Q: The target is a GNAT family N-acetyltransferase from Brevundimonas, with this sequence: MTIHTPRPPADDGDWTLLQSRIDRSFWQWDRRREPGAPVLSRFVILRPPERLDYDTFDEAEAMFEAMEE

The binder is a nanobody, starting from this sequence: QVQLQESGGGLVQPGGSLRLSCTASESFDSIPATGWYRQISGKERELVARIRISTGKTDYSDSVKGRFTITRDNTKNTVYLQMNSLKRGDTAVYYCNALAYGRGEFLSIWGQGTQVTVSS

Folding the sequences together gives this model.
């Protein structure tokens, strides 16, 4: 199976690829507001030119699975 | 503060097996989801396997389906990743992650990582 490696957004923080499809990718985005602060997570779907940001994993996952190619 | 301790990494030949363990310092009842992630050298960190604590629902990346199994033992606050039929492409640092809710925010808790090397 050969699928090209998708690239994360340029925003600062740590990006973790959760799932990818030919037309879209699903990411966890972790960042601190400042040194020593808790690491906050958000969830992002990329389907260029669209970007959808979610507060919860379950909302993002449901959208990612429901989107049509 | 929840802490995660990983163990079980190491060197193994192709076709071999390893079992990773991730133990949380607090009960999983307060942690909605726990999973394993890996970073292959030169690539972004990626999901390997994830389990939702409340439902037991599991998710696997396509690259590991049928070879890796995530399970949990709530009596020990531990999540396991059984890795079978290992391939050289599985060589990576493996991380445990827990997502917790606190004061209306998702908080991400990562372990320090454990190296898995598949080499003959």
């Amino acid at each position: 199976m050969t699928i090209h490696t998708p690239r994360p957004p340029a925003d600062d923080g740590d990006w973790t690829l959760l799932q990818s499809r030919i037309d879209r990718s699903f990411w966890q985005w972790d960042r601190r507001r400042e040194p020593g602060a808790p690491v906050l997570s958000r969830f992002v779907i990329l389907r260029p030119p669209e970007r959808l940001d979610y507060d919860t994993f379950d909302e993002a996952e449901a959208m990612f699975e429901a989107m049509e190619e | 503060q929840v802490q995660l301790q990983e163990s079980g990494g190491g060197l193994v030949q192709p076709g071999g097996s390893l079992r990773l363990s991730c133990t949380a310092s607090e009960s999983f009842d307060s942690i909605p989801a726990t999973g394993w992630y890996r970073q292959i050298s030169g690539k972004e960190r990626e999901l390997v396997a994830r389990i939702r604590i409340s439902t037991g629902k599991t998710d696997y990346s396509d690259s590991v389906k049928g070879r890796f199994t995530i399970t949990r033992d709530n009596t020990k606050n531990t999540v396991y990743l059984q890795m079978n039929s290992l391939k050289r492409g599985d060589t990576a640092v493996y991380y445990c992650n827990a997502l917790a809710y606190g004061r209306g925010e998702f908080l991400s808790i990562w372990g320090q990582g454990t190296q898995v090397t598949v080499s003959s």

Where do they meet?

A: The target's site spans strands, including Thr16 to Leu18, Gln28, Asp30 and Leu40 to Phe43, a loop bearing Pro38 and Val39, and a helix bearing Phe57, Asp58 and Glu61. The nanobody's framework and CDR3 loop lie against the strands, while CDR2 faces the helix. All structures and outcomes here are computed predictions, unverified by measurement. Numbering is sequential along each chain, and residues are the binder's unless assigned to the target.

Q: What does Ala33Leu do in CDR1?

A: Predicted affinity rises. Alanine has no stable contact, whereas the longer leucine reaches target Phe57, probably helping to bury its ring. Arg52 leaves that ring, and Arg50 takes over its salt bridge to target Glu61. This variant becomes the parent sequence.

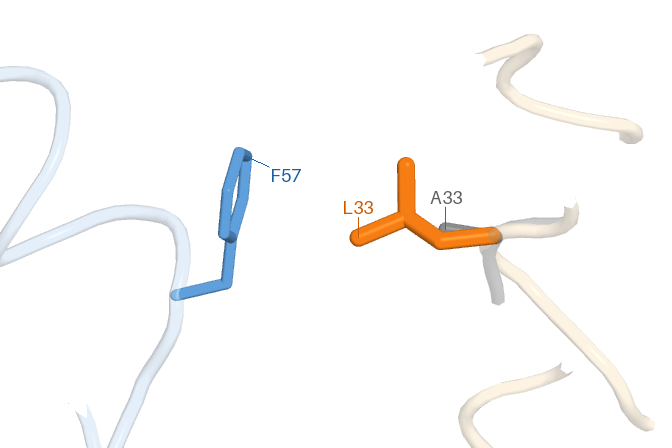
Ala33Leu beside target Phe57, with the old side chain gray, the new one orange and the target's residues blue. The close-ups each come from a single predicted structure, whose polar contacts are dashed; the text follows the consensus of the predictions, so the two can differ.

Q: What about Glu105Tyr, Phe106Thr and Ser108Tyr in CDR3?

A: Predicted affinity falls, so the parent sequence stays. Position 105 loses its salt bridge to target Arg33, and 106 loses its backbone hydrogen bond to target Ser41 and its packing against target Phe43, Thr56 and Phe57. Tyr108 reaches target Phe43 and Phe57 but gives up serine's hydrogen bonds. Any of these losses could contribute.

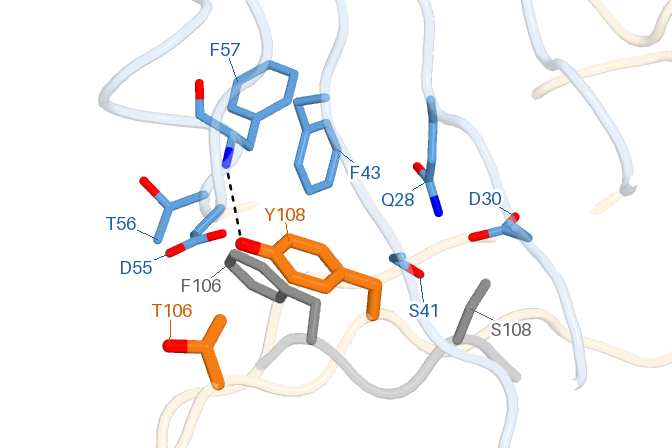
Ser108Tyr and Phe106Thr near target Gln28, Asp30, Phe43 and Phe57.

Q: And Thr58Leu in CDR2 with Leu107Tyr in CDR3?

A: Predicted affinity rises sharply, and both join the parent sequence. Leu107 only grazes target Pro38, Val39 and Leu40, while tyrosine's broad ring rests against all three. Ser108 also gains a backbone hydrogen bond to target Ser41. Position 58 has no lasting contact either way, so tyrosine is the likelier cause, though it is not tested alone.

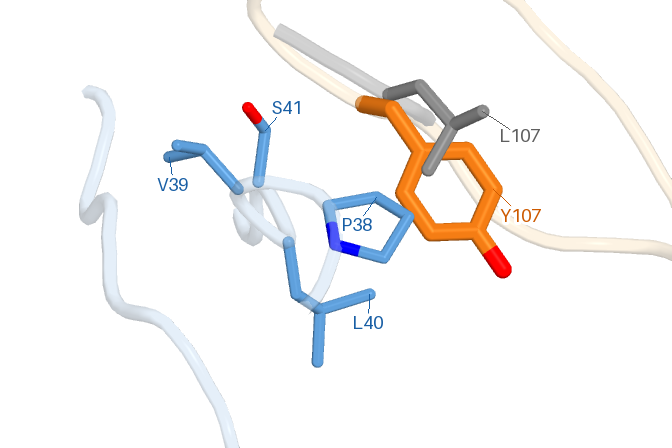
Leu107Tyr beside target Pro38, Val39, Leu40 and Ser41.

Q: How do Arg52Gln, Tyr107Gly and Ser108Arg fare?

A: They bring a steep fall in predicted affinity, with no reliable placement of the binder. In the parent sequence, Arg52 pairs with target Asp58, Tyr107 covers the target loop, and Ser108 hydrogen-bonds to target Gln28, Asp30 and Ser41. Removing a charge and a ring while crowding serine's site plausibly disrupts all three areas.

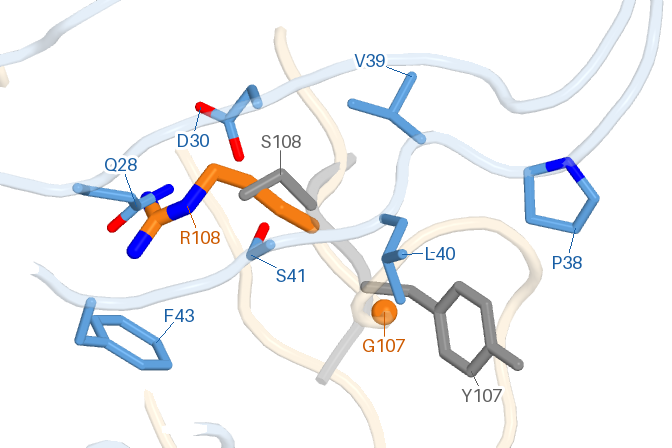
Ser108Arg and Tyr107Gly overlaid on the parent sequence's pose, near target Gln28, Asp30 and Pro38 to Ser41.

Q: What follows from Pro32His in CDR1, with Ala100Gln and Gly102Ile in CDR3?

A: Predicted affinity rises, and all three enter the parent sequence. Proline has no steady partner, but histidine hydrogen-bonds to target Asp58, and Arg52 regains its salt bridge to target Glu61. Positions 100 and 102 make no consistent contact before or after. The added polar contacts may explain the gain, but no substitution is isolated.

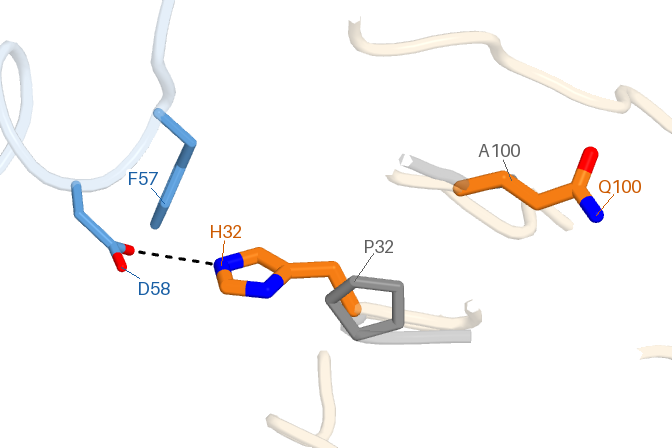
Pro32His and Ala100Gln with target Phe57 and Asp58.

Q: What does Ser108Gly do alone?

A: Predicted affinity falls. Glycine keeps the backbone bonds to target Val39 and Ser41, but the side-chain hydrogen bonds to target Gln28, Asp30 and Ser41 disappear. This suggests that serine's hydroxyl matters, although glycine's flexibility could also cost something. Ser108 stays.

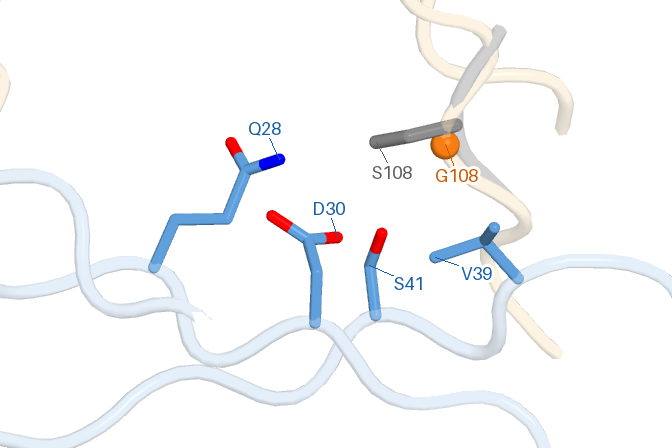
Ser108Gly among target Gln28, Asp30, Val39 and Ser41.

Q: What about Leu33Val, Leu99Lys and Tyr107Lys?

A: Predicted affinity falls a long way, and the modelled arrangement is uncertain. Leu99, in CDR3, normally lies against target Phe43, and Tyr107 against target Pro38 to Leu40. Charged lysines probably suit these nonpolar surfaces poorly, while valine shortens the side chain facing target Phe57.

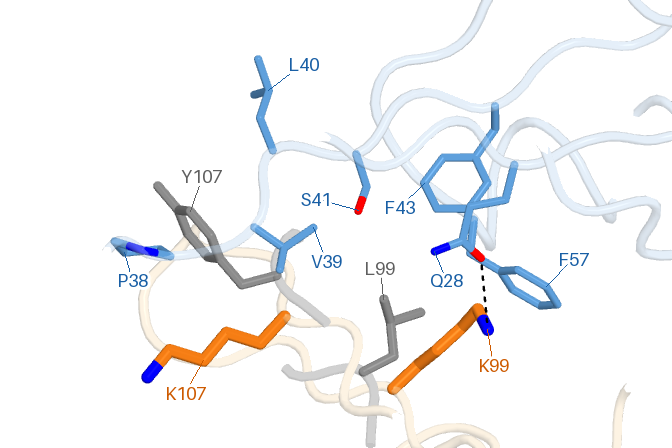
Leu99Lys and Tyr107Lys with target Pro38, Leu40 and Phe43.

Q: And Arg50Asn in CDR2 with Ser108Tyr?

A: The fall in predicted affinity is large, and no dependable complex emerges. Arg50 had lain against target Phe57 and paired with target Glu61; asparagine lacks both its reach and its charge. Tyrosine may also be too bulky for serine's polar niche.

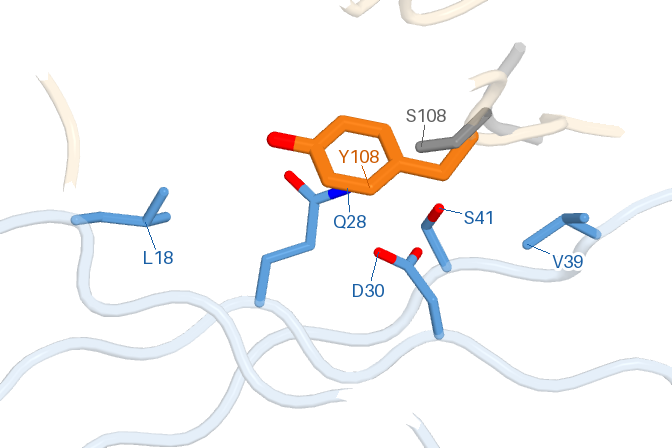
Ser108Tyr overlaid on the parent sequence's pose, near target Gln28, Asp30 and Ser41.

Q: How does Leu33Thr with Ser108Lys compare?

A: Predicted affinity falls heavily, leaving no trustworthy structure to inspect. Threonine offers target Phe57 less nonpolar surface than leucine does. Lysine could in principle pair with target Asp30, but is probably too long to reproduce serine's close hydrogen bonds.

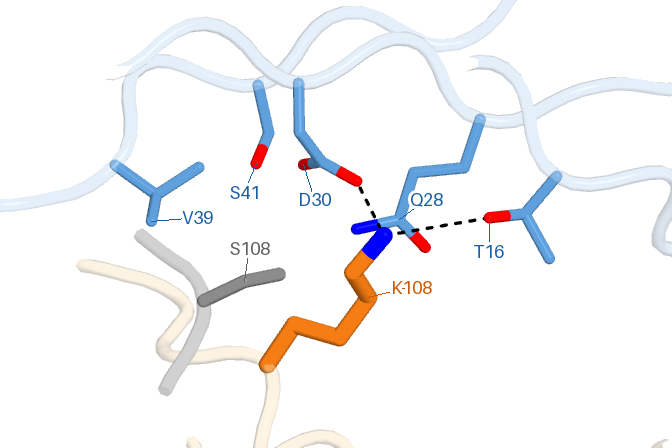
Ser108Lys near target Gln28, Asp30 and Ser41.

Q: What happens with Leu33Ile alone?

A: Predicted affinity is essentially unchanged. Isoleucine meets target Phe57 as leucine does, and Leu99 now touches that ring too. Either branching pattern seems acceptable in a hydrophobic side chain of this size. The parent sequence keeps leucine.

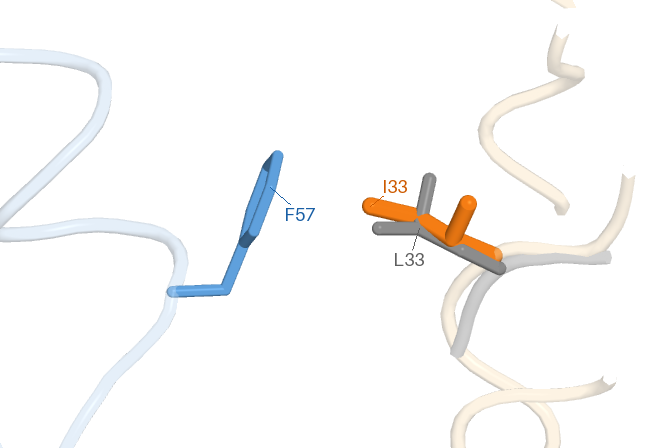
Leu33Ile beside target Phe57.

Q: What about Leu33Tyr, Leu99Asn and Tyr107Phe?

A: Predicted affinity falls for this variant. Tyr33 keeps contact with target Phe57 and adds a hydrogen bond to target Gln28. Asn99 trades packing against target Phe43 for a hydrogen bond to target Ser41, and Phe107 loses target Val39. Salt bridges from Arg50 to target Glu61 and Arg52 to target Asp58 also go. The new hydrogen bonds apparently cannot repay these losses.

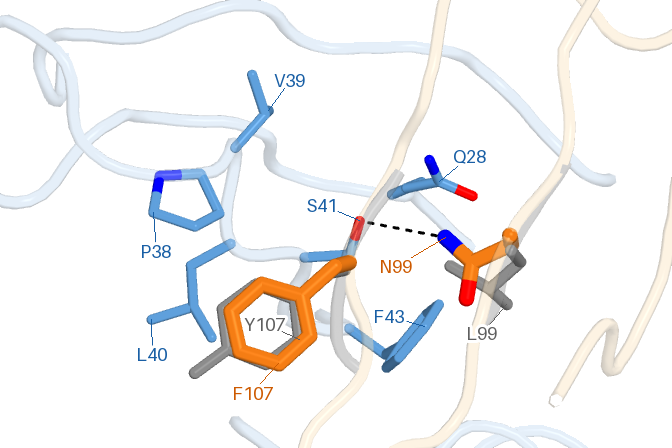
Tyr107Phe and Leu99Asn with target Pro38 to Ser41 and Phe43.

Q: And Leu99Tyr by itself?

A: Predicted affinity falls. Tyrosine retains leucine's contact with target Phe43 and adds packing and a hydrogen bond to the backbone at target Phe57. However, Arg50 loses its salt bridge to target Glu61, and Glu105 loses those to target Arg33 and Arg42. The larger ring may shift the binder, gaining local contacts at the expense of charge pairs elsewhere.

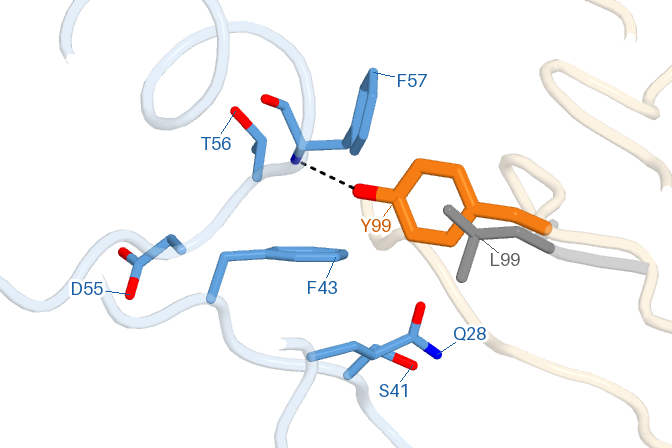
Leu99Tyr near target Phe43 and Phe57.

Q: What do Arg52Lys and Tyr107Phe do together?

A: Predicted affinity holds about level, and the parent sequence stands. Lysine preserves the salt bridges to target Asp58 and Glu61, while phenylalanine still covers target Pro38, Val39 and Leu40. Lys57 also pairs with target Glu61. The positive charge and the aromatic ring seem to be the useful features, with tyrosine's hydroxyl dispensable.

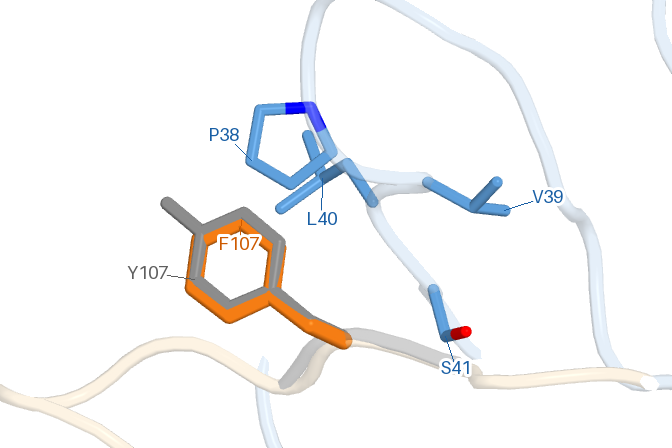
Tyr107Phe beside target Pro38, Val39 and Leu40.

Q: How about Leu33Val, Leu99Ile and Phe106Ile?

A: There is a large fall in predicted affinity. Val33 still meets target Phe57, and Ile99 target Phe43. Ile106 keeps its backbone bond but exchanges target Phe57 for target Asp55. Glu105 loses its salt bridge to target Arg42, and Ser108 a hydrogen bond to target Ser41. Three side chains branching near the backbone may fit less snugly, but the contacts do not fully explain so large a drop.

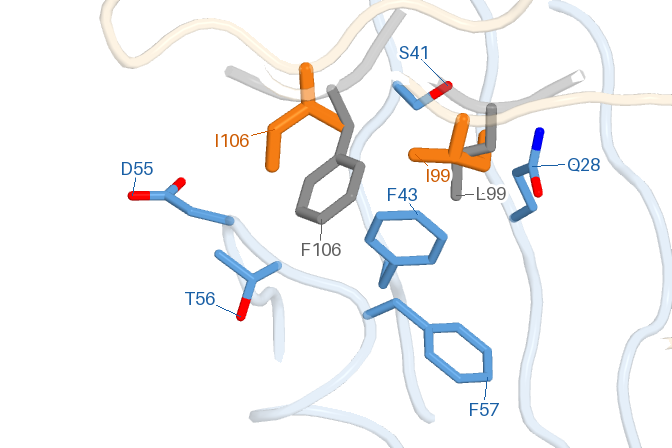
Phe106Ile and Leu99Ile with target Phe43, Asp55, Thr56 and Phe57.

Q: What comes of Asn97Tyr, Phe106Ser and Tyr107Asn in CDR3?

A: Predicted affinity falls sharply. Tyr97 turns a glancing contact with target Gln28 into packing and a hydrogen bond. But Ser106 no longer rests against target Thr56 and Phe57, and Asn107 merely brushes target Pro38 and Val39. Framework Leu47 also lets go of target Leu17 and Leu18. Losing two aromatic rings probably outweighs the gain.

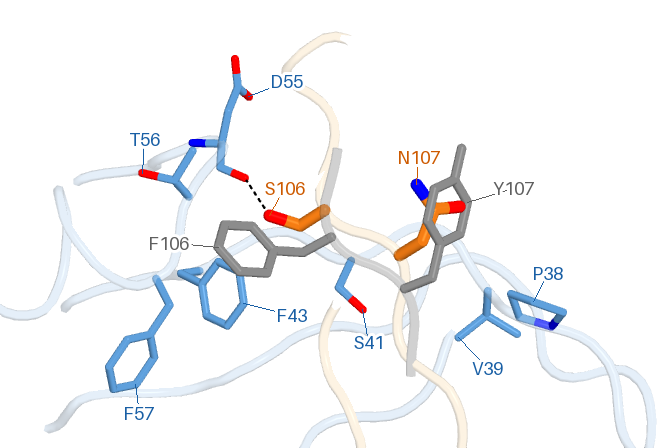
Phe106Ser and Tyr107Asn with target Pro38, Val39, Phe43 and Phe57.

Q: And Leu99Phe, Phe106Tyr and Tyr107Thr?

A: Predicted affinity falls far below that of the parent sequence, and the binder's position is unresolved. Leu99 and Phe106 both normally touch target Phe43, so enlarging both may crowd it. Threonine also removes the ring that covers target Pro38 to Leu40. These effects cannot be separated.

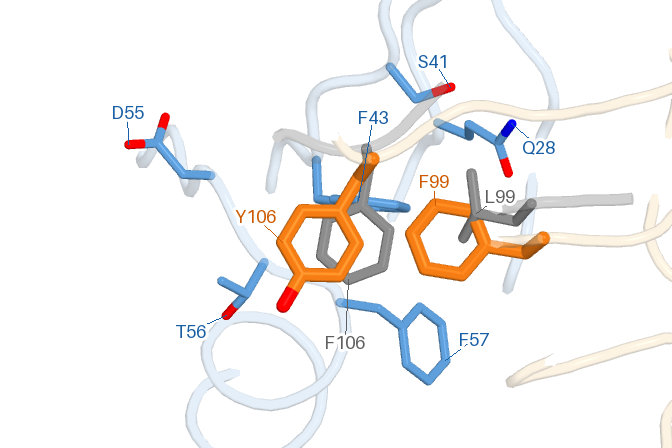
Phe106Tyr and Leu99Phe near target Phe43, Thr56 and Phe57.

Q: Which design is best overall?

A: The one carrying Pro32His, Ala33Leu, Thr58Leu, Ala100Gln, Gly102Ile and Leu107Tyr, with predicted affinity far above the start. Its sequence is: QVQLQESGGGLVQPGGSLRLSCTASESFDSIHLTGWYRQISGKERELVARIRISTGKLDYSDSVKGRFTITRDNTKNTVYLQMNSLKRGDTAVYYCNALQYIRGEFYSIWGQGTQVTVSS

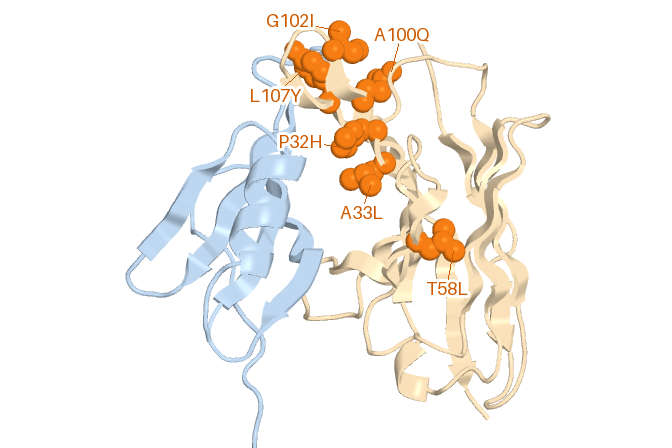
The final complex, with the target pale blue, the binder pale orange and side chains that differ from the start as orange spheres.

Q: What does this target want from a binder?

A: The predictions favor a CDR3 that pairs its backbone with target Val39 and Ser41, with phenylalanine at 106, an aromatic ring at 107 over target Pro38 to Leu40, and serine's small hydroxyl at 108. They favor leucine at 99 against target Phe43, and leucine or isoleucine at 33 against target Phe57.

Around this core, the preferred model sets His32 and positive charges at 50 and 52 toward target Asp58 and Glu61, and Glu105 toward target Arg33 and Arg42. Framework Tyr37, Arg45 and Leu47 line target Thr16 to Leu18, though they are never varied.

The predictions disfavor glycine at 108 and tyrosine at 99. With less certainty, because the substitutions come in groups, they also disfavor bulk at 108, polar residues at 99, losing the rings at 106 or 107, and new contacts that cost existing salt bridges.